The starting design is a 69-residue minibinder modelled against a Streptomyces protein containing a resolvase/invertase-type recombinase catalytic domain. It lays its third strand alongside a target strand and rests its first helix on a neighbouring loop and helix.

Target sequence: MLRRAQLETVLRRESGEKRIALYVLVGSREDPAPRLAAAQALATRLGWTVTDRTFDATGPTAPATRPQLARLLAAARRREIHGILAASRLDISNDDKEYEAMLEHVRTLGAGLALAREENVL

Starting binder sequence: SNRRFRVELTAERDGGGEVVRLAGRDLDDPETREKPPLKATLRADADDPADVIAYALRFFAIVLIAAAQ

Folding the sequences together gives this model.
């Protein structure tokens, strides 16, 4: 299932401004800018309002330990954003169990998670 | 292309790290004064706040170039 579809479903229910955050994971000294810009381009094309743009420079630690991702989840819990657009799956996790846990966590908050890369949109 | 942009930046720290706010205008767009500037905010923690500023500027340059296309 395409994760953009989950976020689009959440955003379709929103009658007002559709607010999302962009998220990227990098290692030390890795430049987040190109992948954030790619996510921005997708959000702009889809008419989504980007109200937060951030990254963690922790490298591929468990998602629960990442300060900026935690901040975005808190914003989703407070209904300040309706979803998170990650640049790719690897910005969340290459471990299927961690990735699926994050998708479920975001869903329980009433929000969506989508990926900018590796998504085929039909 | 050699497209000209004017970019304004402010940076400040809050409890969640450095917050860098950017606003840009495409100086080669004949309607630029009639449009709101393109704006972005980037927030992140880093050991050196200058890294967050540098990343924000690079991100914004890419966005401005793409928007000008």

Along the strand, binder Thr41 and Arg43 make backbone hydrogen bonds to target Arg53 and Thr54. From the helix, binder Tyr55, Arg58, Phe59, Ile62 and Val63 cover the target's surface between Asp31 and Gln40. None of these binders was made or assayed, so all structures and binding effects are predictions. Each mutant is compared with the reference, the best design up to that point.

## Mutant 1: G17D

Binder Gly17 lies in a loop with no lasting hold on the target. What happens when it becomes aspartate?

Prediction: The modelled interface deteriorates sharply, and the binder can no longer be placed reliably. Contacts do not explain this, though glycine may permit a loop shape that lets neighbouring Gly16 hydrogen-bond to target Gln68.

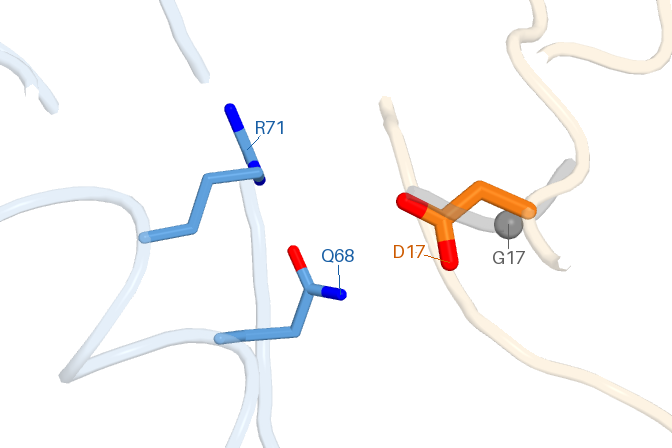
G17D laid onto the reference pose, with the old residue in gray, the new one in orange, and target Gln68 and Arg71 in blue. The close-ups each come from a single predicted structure, whose polar contacts are dashed; some don't hold up in repeat predictions, and the text doesn't count them.

## Mutant 2: Y55Q

On the binder's helix, Tyr55 rests against target Asp31, Pro32 and Phe55. How does glutamine fare here?

Prediction: The mutation is predicted to be very damaging. No dependable binding arrangement emerges, probably because a flexible amide cannot replace the broad ring that suits proline and phenylalanine neighbours.

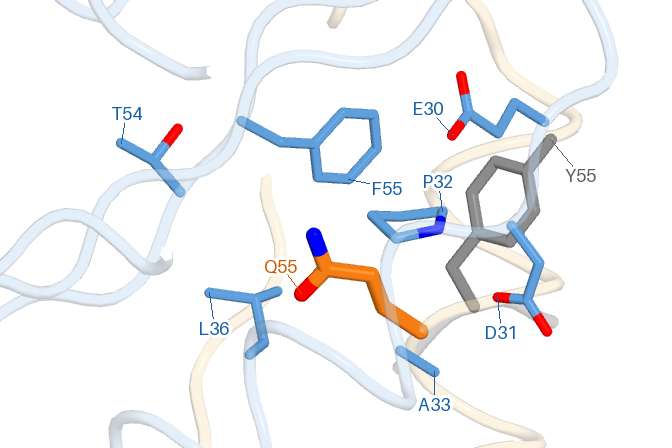
Y55Q overlaid on the reference pose, among target residues including Asp31, Pro32 and Phe55.

## Mutant 3: R43Y

Binder Arg43 bonds through its strand backbone to target Arg53 and Thr54, while its side chain lies against the similarly charged target Arg71. What does an uncharged tyrosine do?

Prediction: The result is a large predicted loss, with the binder's position left uncertain. Any relief of charge repulsion seems to be outweighed, perhaps because a rigid ring fits poorly where arginine can bend.

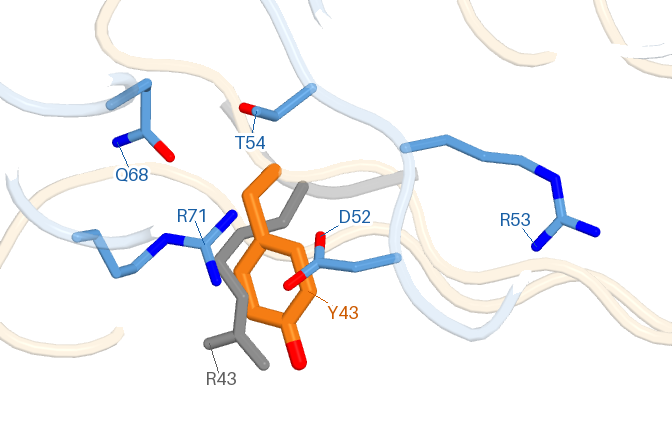
R43Y with target Asp52, Arg53, Thr54, Gln68 and Arg71.

## Mutant 4: R58Y

From the binder's helix, Arg58 forms a salt bridge with target Asp31 and touches target Ala33. What follows from a change to tyrosine?

Prediction: Tyrosine is predicted to be very harmful, and the complex has no well-defined geometry. The likely cause is the loss of the positive charge that paired with target Asp31.

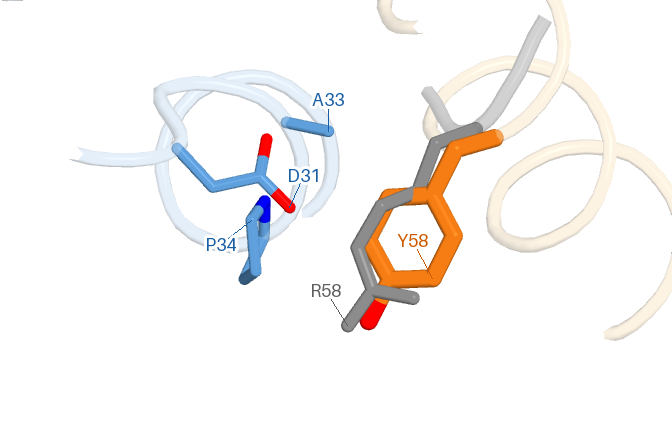
R58Y superimposed on the reference pose, beside target Asp31, Ala33 and Pro34.

## Mutant 5: D51R

Binder Asp51, also on the helix, only grazes target Arg29. What if arginine reverses its charge?

Prediction: The modelled interface improves greatly, and D51R is carried forward in a new reference. Binder Arg51 lies against target Arg29 although both are positive. Arginines can stack their flat guanidinium groups and long stems, so the added contact may outweigh the repulsion.

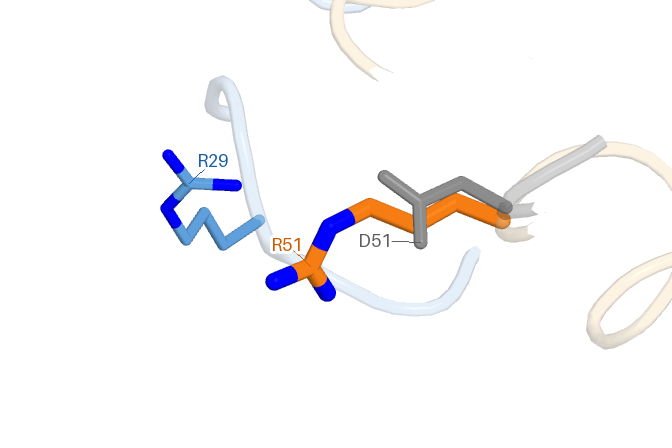
D51R and target Arg29.

## Mutant 6: R33D

Binder Arg33 sits in a loop and makes no consistent contact with the target. Does a switch to aspartate matter?

Prediction: The mutation is predicted to be harmless but brings no gain, so the reference stays. The aspartate does not engage the target either, which probably explains why the charge matters so little.

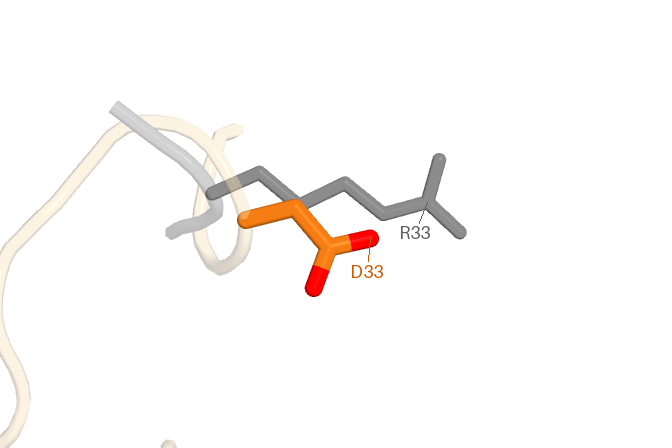
R33D, with no target residue near enough to be drawn.

## Mutant 7: D45Y

In the loop after the binder's third strand, Asp45 just brushes target Gln68. What is the effect of tyrosine?

Prediction: A heavy predicted loss follows, and no trustworthy placement of the binder is found. The faint original contact does not account for this; the loop may depend on aspartate for its shape or lack room for a ring.

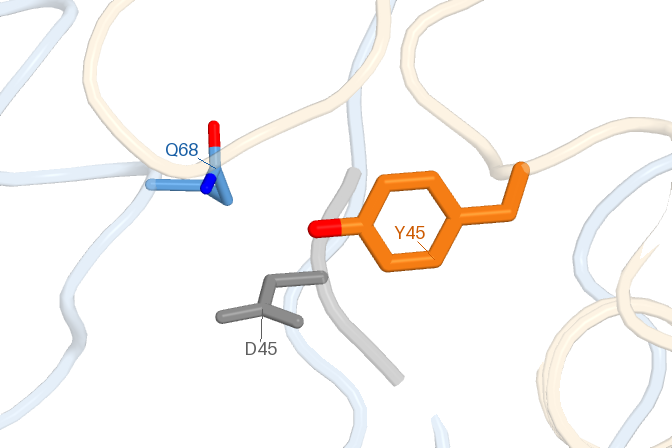
D45Y laid onto the reference pose, near target Gln68.

## Mutant 8: R51V

The reference's Arg51 leans on target Arg29, bringing like charges together. How does a small, neutral valine compare?

Prediction: The modelled interface deteriorates markedly, and arginine is retained. Valine has no lasting target contact, and target Ala33 now meets binder Ile62 instead of Arg58. Together with the aspartate result, this suggests that reach matters more here than avoiding like charges.

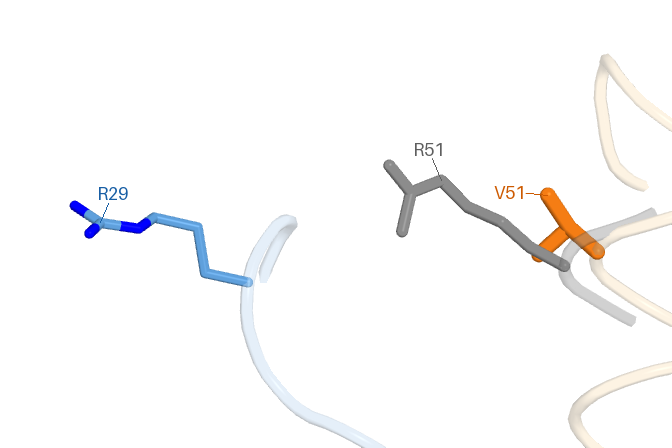
R51V and target Arg29.

## Mutant 9: L42E

In the reference, Leu42 on the binder's third strand lies against target Arg53. What happens with a negatively charged glutamate?

Prediction: Glutamate is predicted to be highly damaging, leaving the binding mode unresolved. Although a salt bridge looks possible, this site probably needs nonpolar packing, and stripping water from a carboxylate is costly.

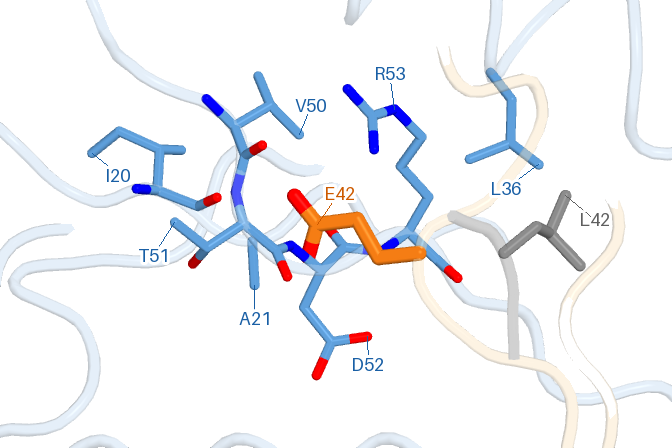
L42E overlaid on the reference pose, with target residues including Leu36, Asp52 and Arg53.

## Mutant 10: D45K

Binder Asp45 makes only glancing contact with target Gln68. How does the loop respond to lysine?

Prediction: There is a large predicted loss. The lysine skims target Phe55, Ala57, Pro67 and Gln68. Meanwhile, target Arg53 loses its hydrogen bond from binder Thr41 and its packing with Leu42, and binder Arg58 leaves target Ala33. A change in this loop appears able to unsettle the strand pairing.

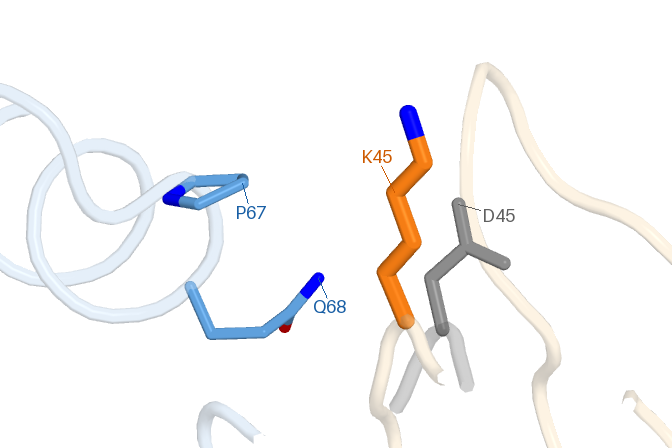
D45K with target Pro67 and Gln68.

## Mutant 11: I62F

Ile62 on the binder's helix touches target Ala37. What does the larger phenylalanine do?

Prediction: The ring is predicted to be tolerated, with no clear benefit, and is not kept. It covers target Ala33, Pro34 and Ala37, while binder Arg58 loses contact with target Ala33. These changes may simply offset each other.

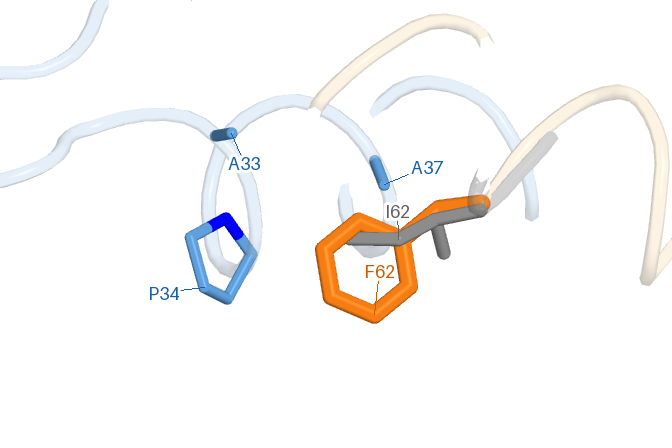
I62F with target Ala33, Pro34 and Ala37.

## Mutant 12: R58D

Binder Arg58 pairs its charge with target Asp31 and rests on target Ala33. What comes of placing aspartate at this helix position?

Prediction: The modelled interface deteriorates severely, with no credible bound arrangement. Aspartate would face another negative charge. Since neutral tyrosine also fares badly, the missing salt bridge is the likeliest shared cause.

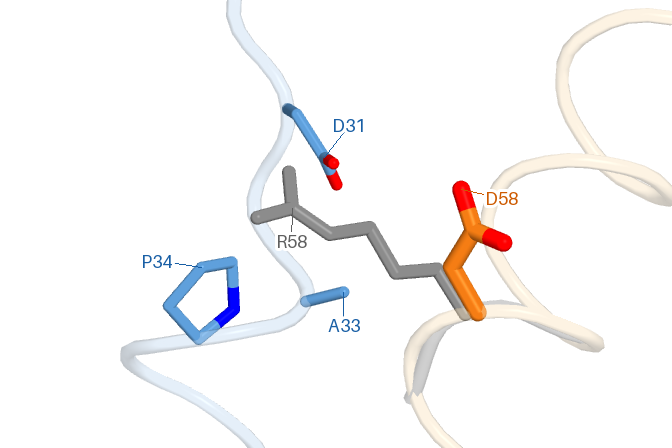
R58D superimposed on the reference pose, beside target Asp31, Ala33 and Pro34.

## Mutant 13: A40D

Ala40, on the binder's third strand, sits against target Arg53. How does aspartate fare beside that arginine?

Prediction: It is predicted to be very harmful, and the binder has no convincing position on the target. As with L42E, a nearby opposite charge seems insufficient to pay for putting a carboxylate into a closely packed site.

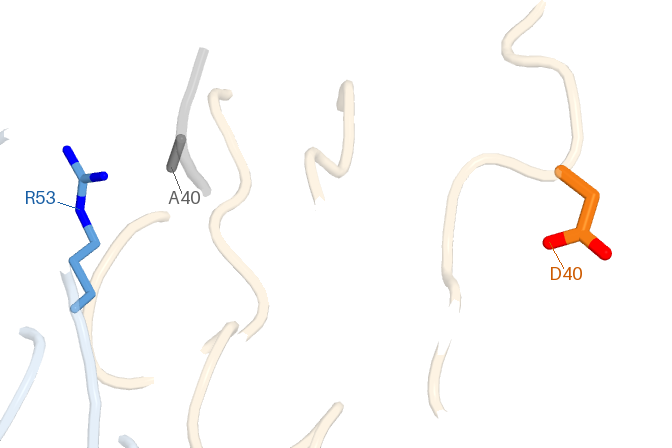
A40D laid onto the reference pose, beside target Arg53.

## Mutant 14: L42R

Binder Leu42 offers target Arg53 a nonpolar surface on the strand. What if it becomes arginine?

Prediction: The predicted loss is large, and how the partners meet becomes unclear. Repulsion from target Arg53 may contribute, but the poor showing of both charges points to a need for a hydrophobic side chain.

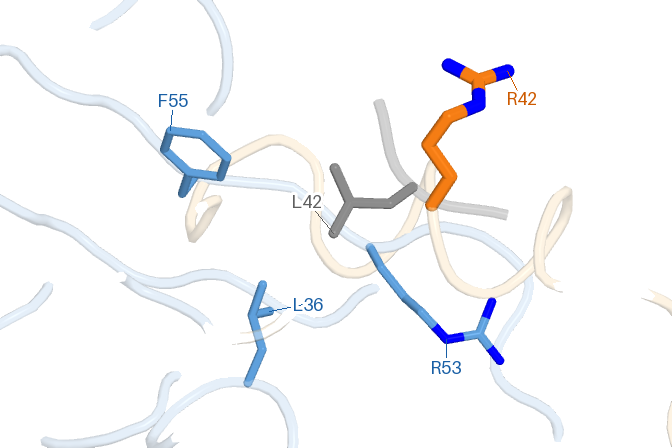
L42R overlaid on the reference pose, with target Leu36, Arg53 and Phe55.

## Mutant 15: I62L

Binder Ile62 meets target Ala37 from the helix. Does its isomer leucine behave differently?

Prediction: The modelled interface is essentially unchanged, and isoleucine stays. Leucine touches the same alanine. With phenylalanine also accepted, this position seems to accommodate hydrophobic side chains of various shapes.

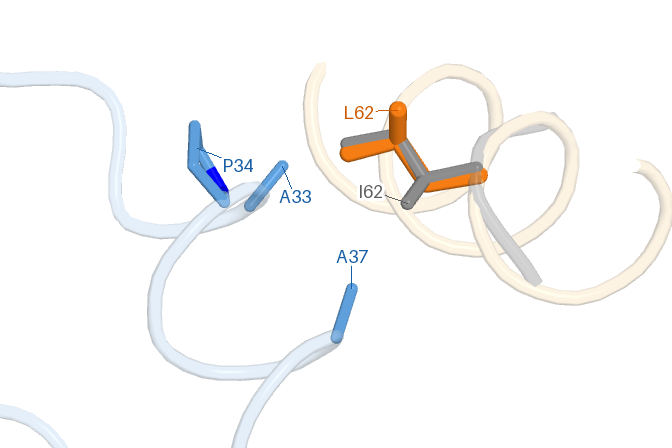
I62L with target Ala33, Pro34 and Ala37.

## Mutant 16: A44T

At the end of the binder's third strand, Ala44 contacts target Phe55. What changes with threonine?

Prediction: The mutation is predicted to be advantageous, and A44T joins D51R in the reference. Threonine keeps the contact with target Phe55, hydrogen-bonds to its backbone and reaches target Gln68. Binder Ala46 also settles against target Phe55, Asp56 and Ala57. Threonine suits strands and carries a hydroxyl, so it may secure both the strand end and the following loop.

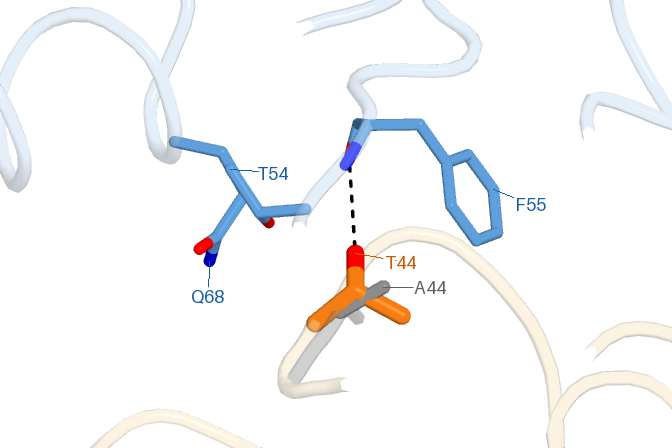
A44T with target Thr54, Phe55 and Gln68.

## Mutant 17: A23S

Ala23, on the binder's second strand, has no regular partner on the target. What does serine do here?

Prediction: There is no appreciable predicted gain or loss, so the reference stands. Serine also stays clear of the target, and its hydroxyl is presumably too distant to matter.

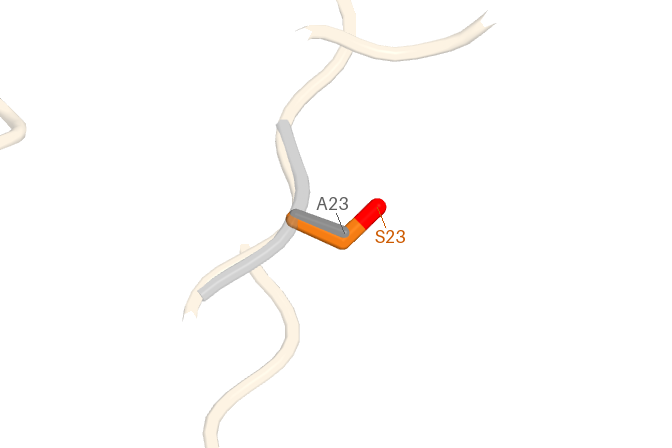
A23S, with no target residue close enough to show.

## Mutant 18: A46L

Binder Ala46 now nestles against target Phe55, Asp56 and Ala57. How does this loop position respond to leucine?

Prediction: Leucine is predicted to be strongly damaging. It keeps only target Phe55, while binder Thr44 and Asp45 let go of target Gln68. Binder Arg51 trades its packing on target Arg29 for a hydrogen bond to the backbone of target Ser28. New contacts from binder Leu42 to target Phe55 and binder Asp45 to target Pro67 do not compensate. The extra bulk probably shifts the binder out of its close fit.

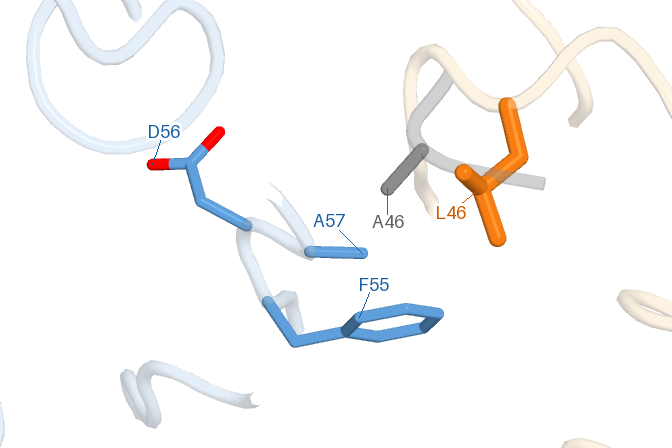
A46L with target Phe55, Asp56 and Ala57.

## Mutant 19: D45S

In the current reference, binder Asp45 hydrogen-bonds to target Gln68 but lies near the negative target Asp56. What happens with a neutral serine in this loop?

Prediction: The modelled interface deteriorates, and aspartate is kept. Serine hydrogen-bonds to target Asp56 and touches target Pro67, and binder Arg43 gains a backbone bond with target Phe55. However, binder Thr44 loses target Gln68, and binder Ala46 loses target Phe55 and Asp56. Given the tyrosine and lysine results too, aspartate may hold the loop in a shape that seats its neighbours.

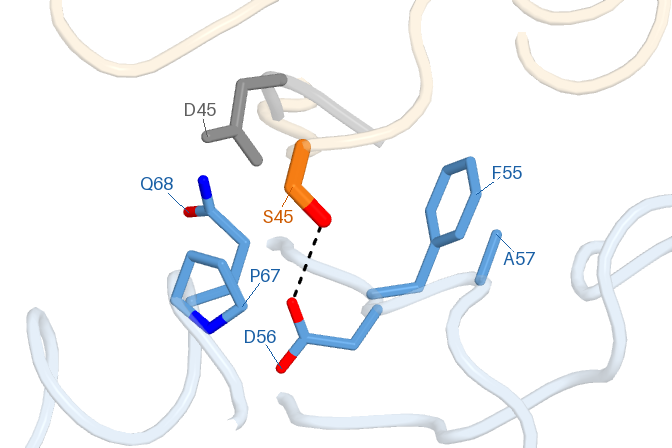
D45S with target Phe55, Asp56, Ala57, Pro67 and Gln68.

## What the target wants

The best design overall is mutant 16, which carries D51R and A44T and shows a large predicted gain over the start. Its interface is modelled with confidence.

Final binder sequence: SNRRFRVELTAERDGGGEVVRLAGRDLDDPETREKPPLKATLRTDADDPARVIAYALRFFAIVLIAAAQ

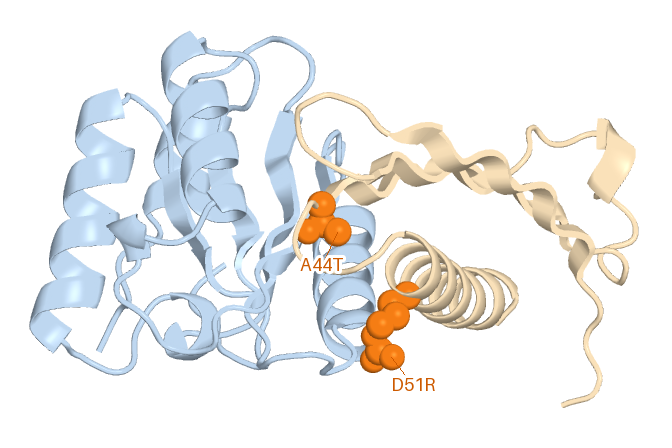
The final complex, with the target pale blue, the binder pale orange, and the side chains changed by D51R and A44T as orange spheres.

The predictions favor a binder strand hydrogen-bonded along target Arg53 to Phe55. On that strand, they prefer nonpolar side chains at positions 40 and 42, arginine over tyrosine at 43, and threonine at 44 to bond with the target's backbone. In the binder's loops, they favor aspartate at 45, a small alanine at 46 and glycine at 17.

On the binder's helix, the predictions favor a long arginine at 51 to reach target Arg29, an aromatic Tyr55 against target Pro32 and Phe55, and a positive Arg58 opposite target Asp31. Binder Phe59 spans the target's helix and strand and Val63 meets target Gln40, though neither is varied here. Binder position 62 accepts several hydrophobic residues, and the mutations at 23 and 33 make little predicted difference.

The changes to avoid, by these predictions, are charges at the binder's packed positions 40 and 42, bulk at 45 and 46, and removal of the Tyr55 ring or the Arg58 salt bridge. Charge alone is a poor guide: acidic residues beside target Arg53 are predicted to be harmful, while an arginine lying against target Arg29 is predicted to be helpful.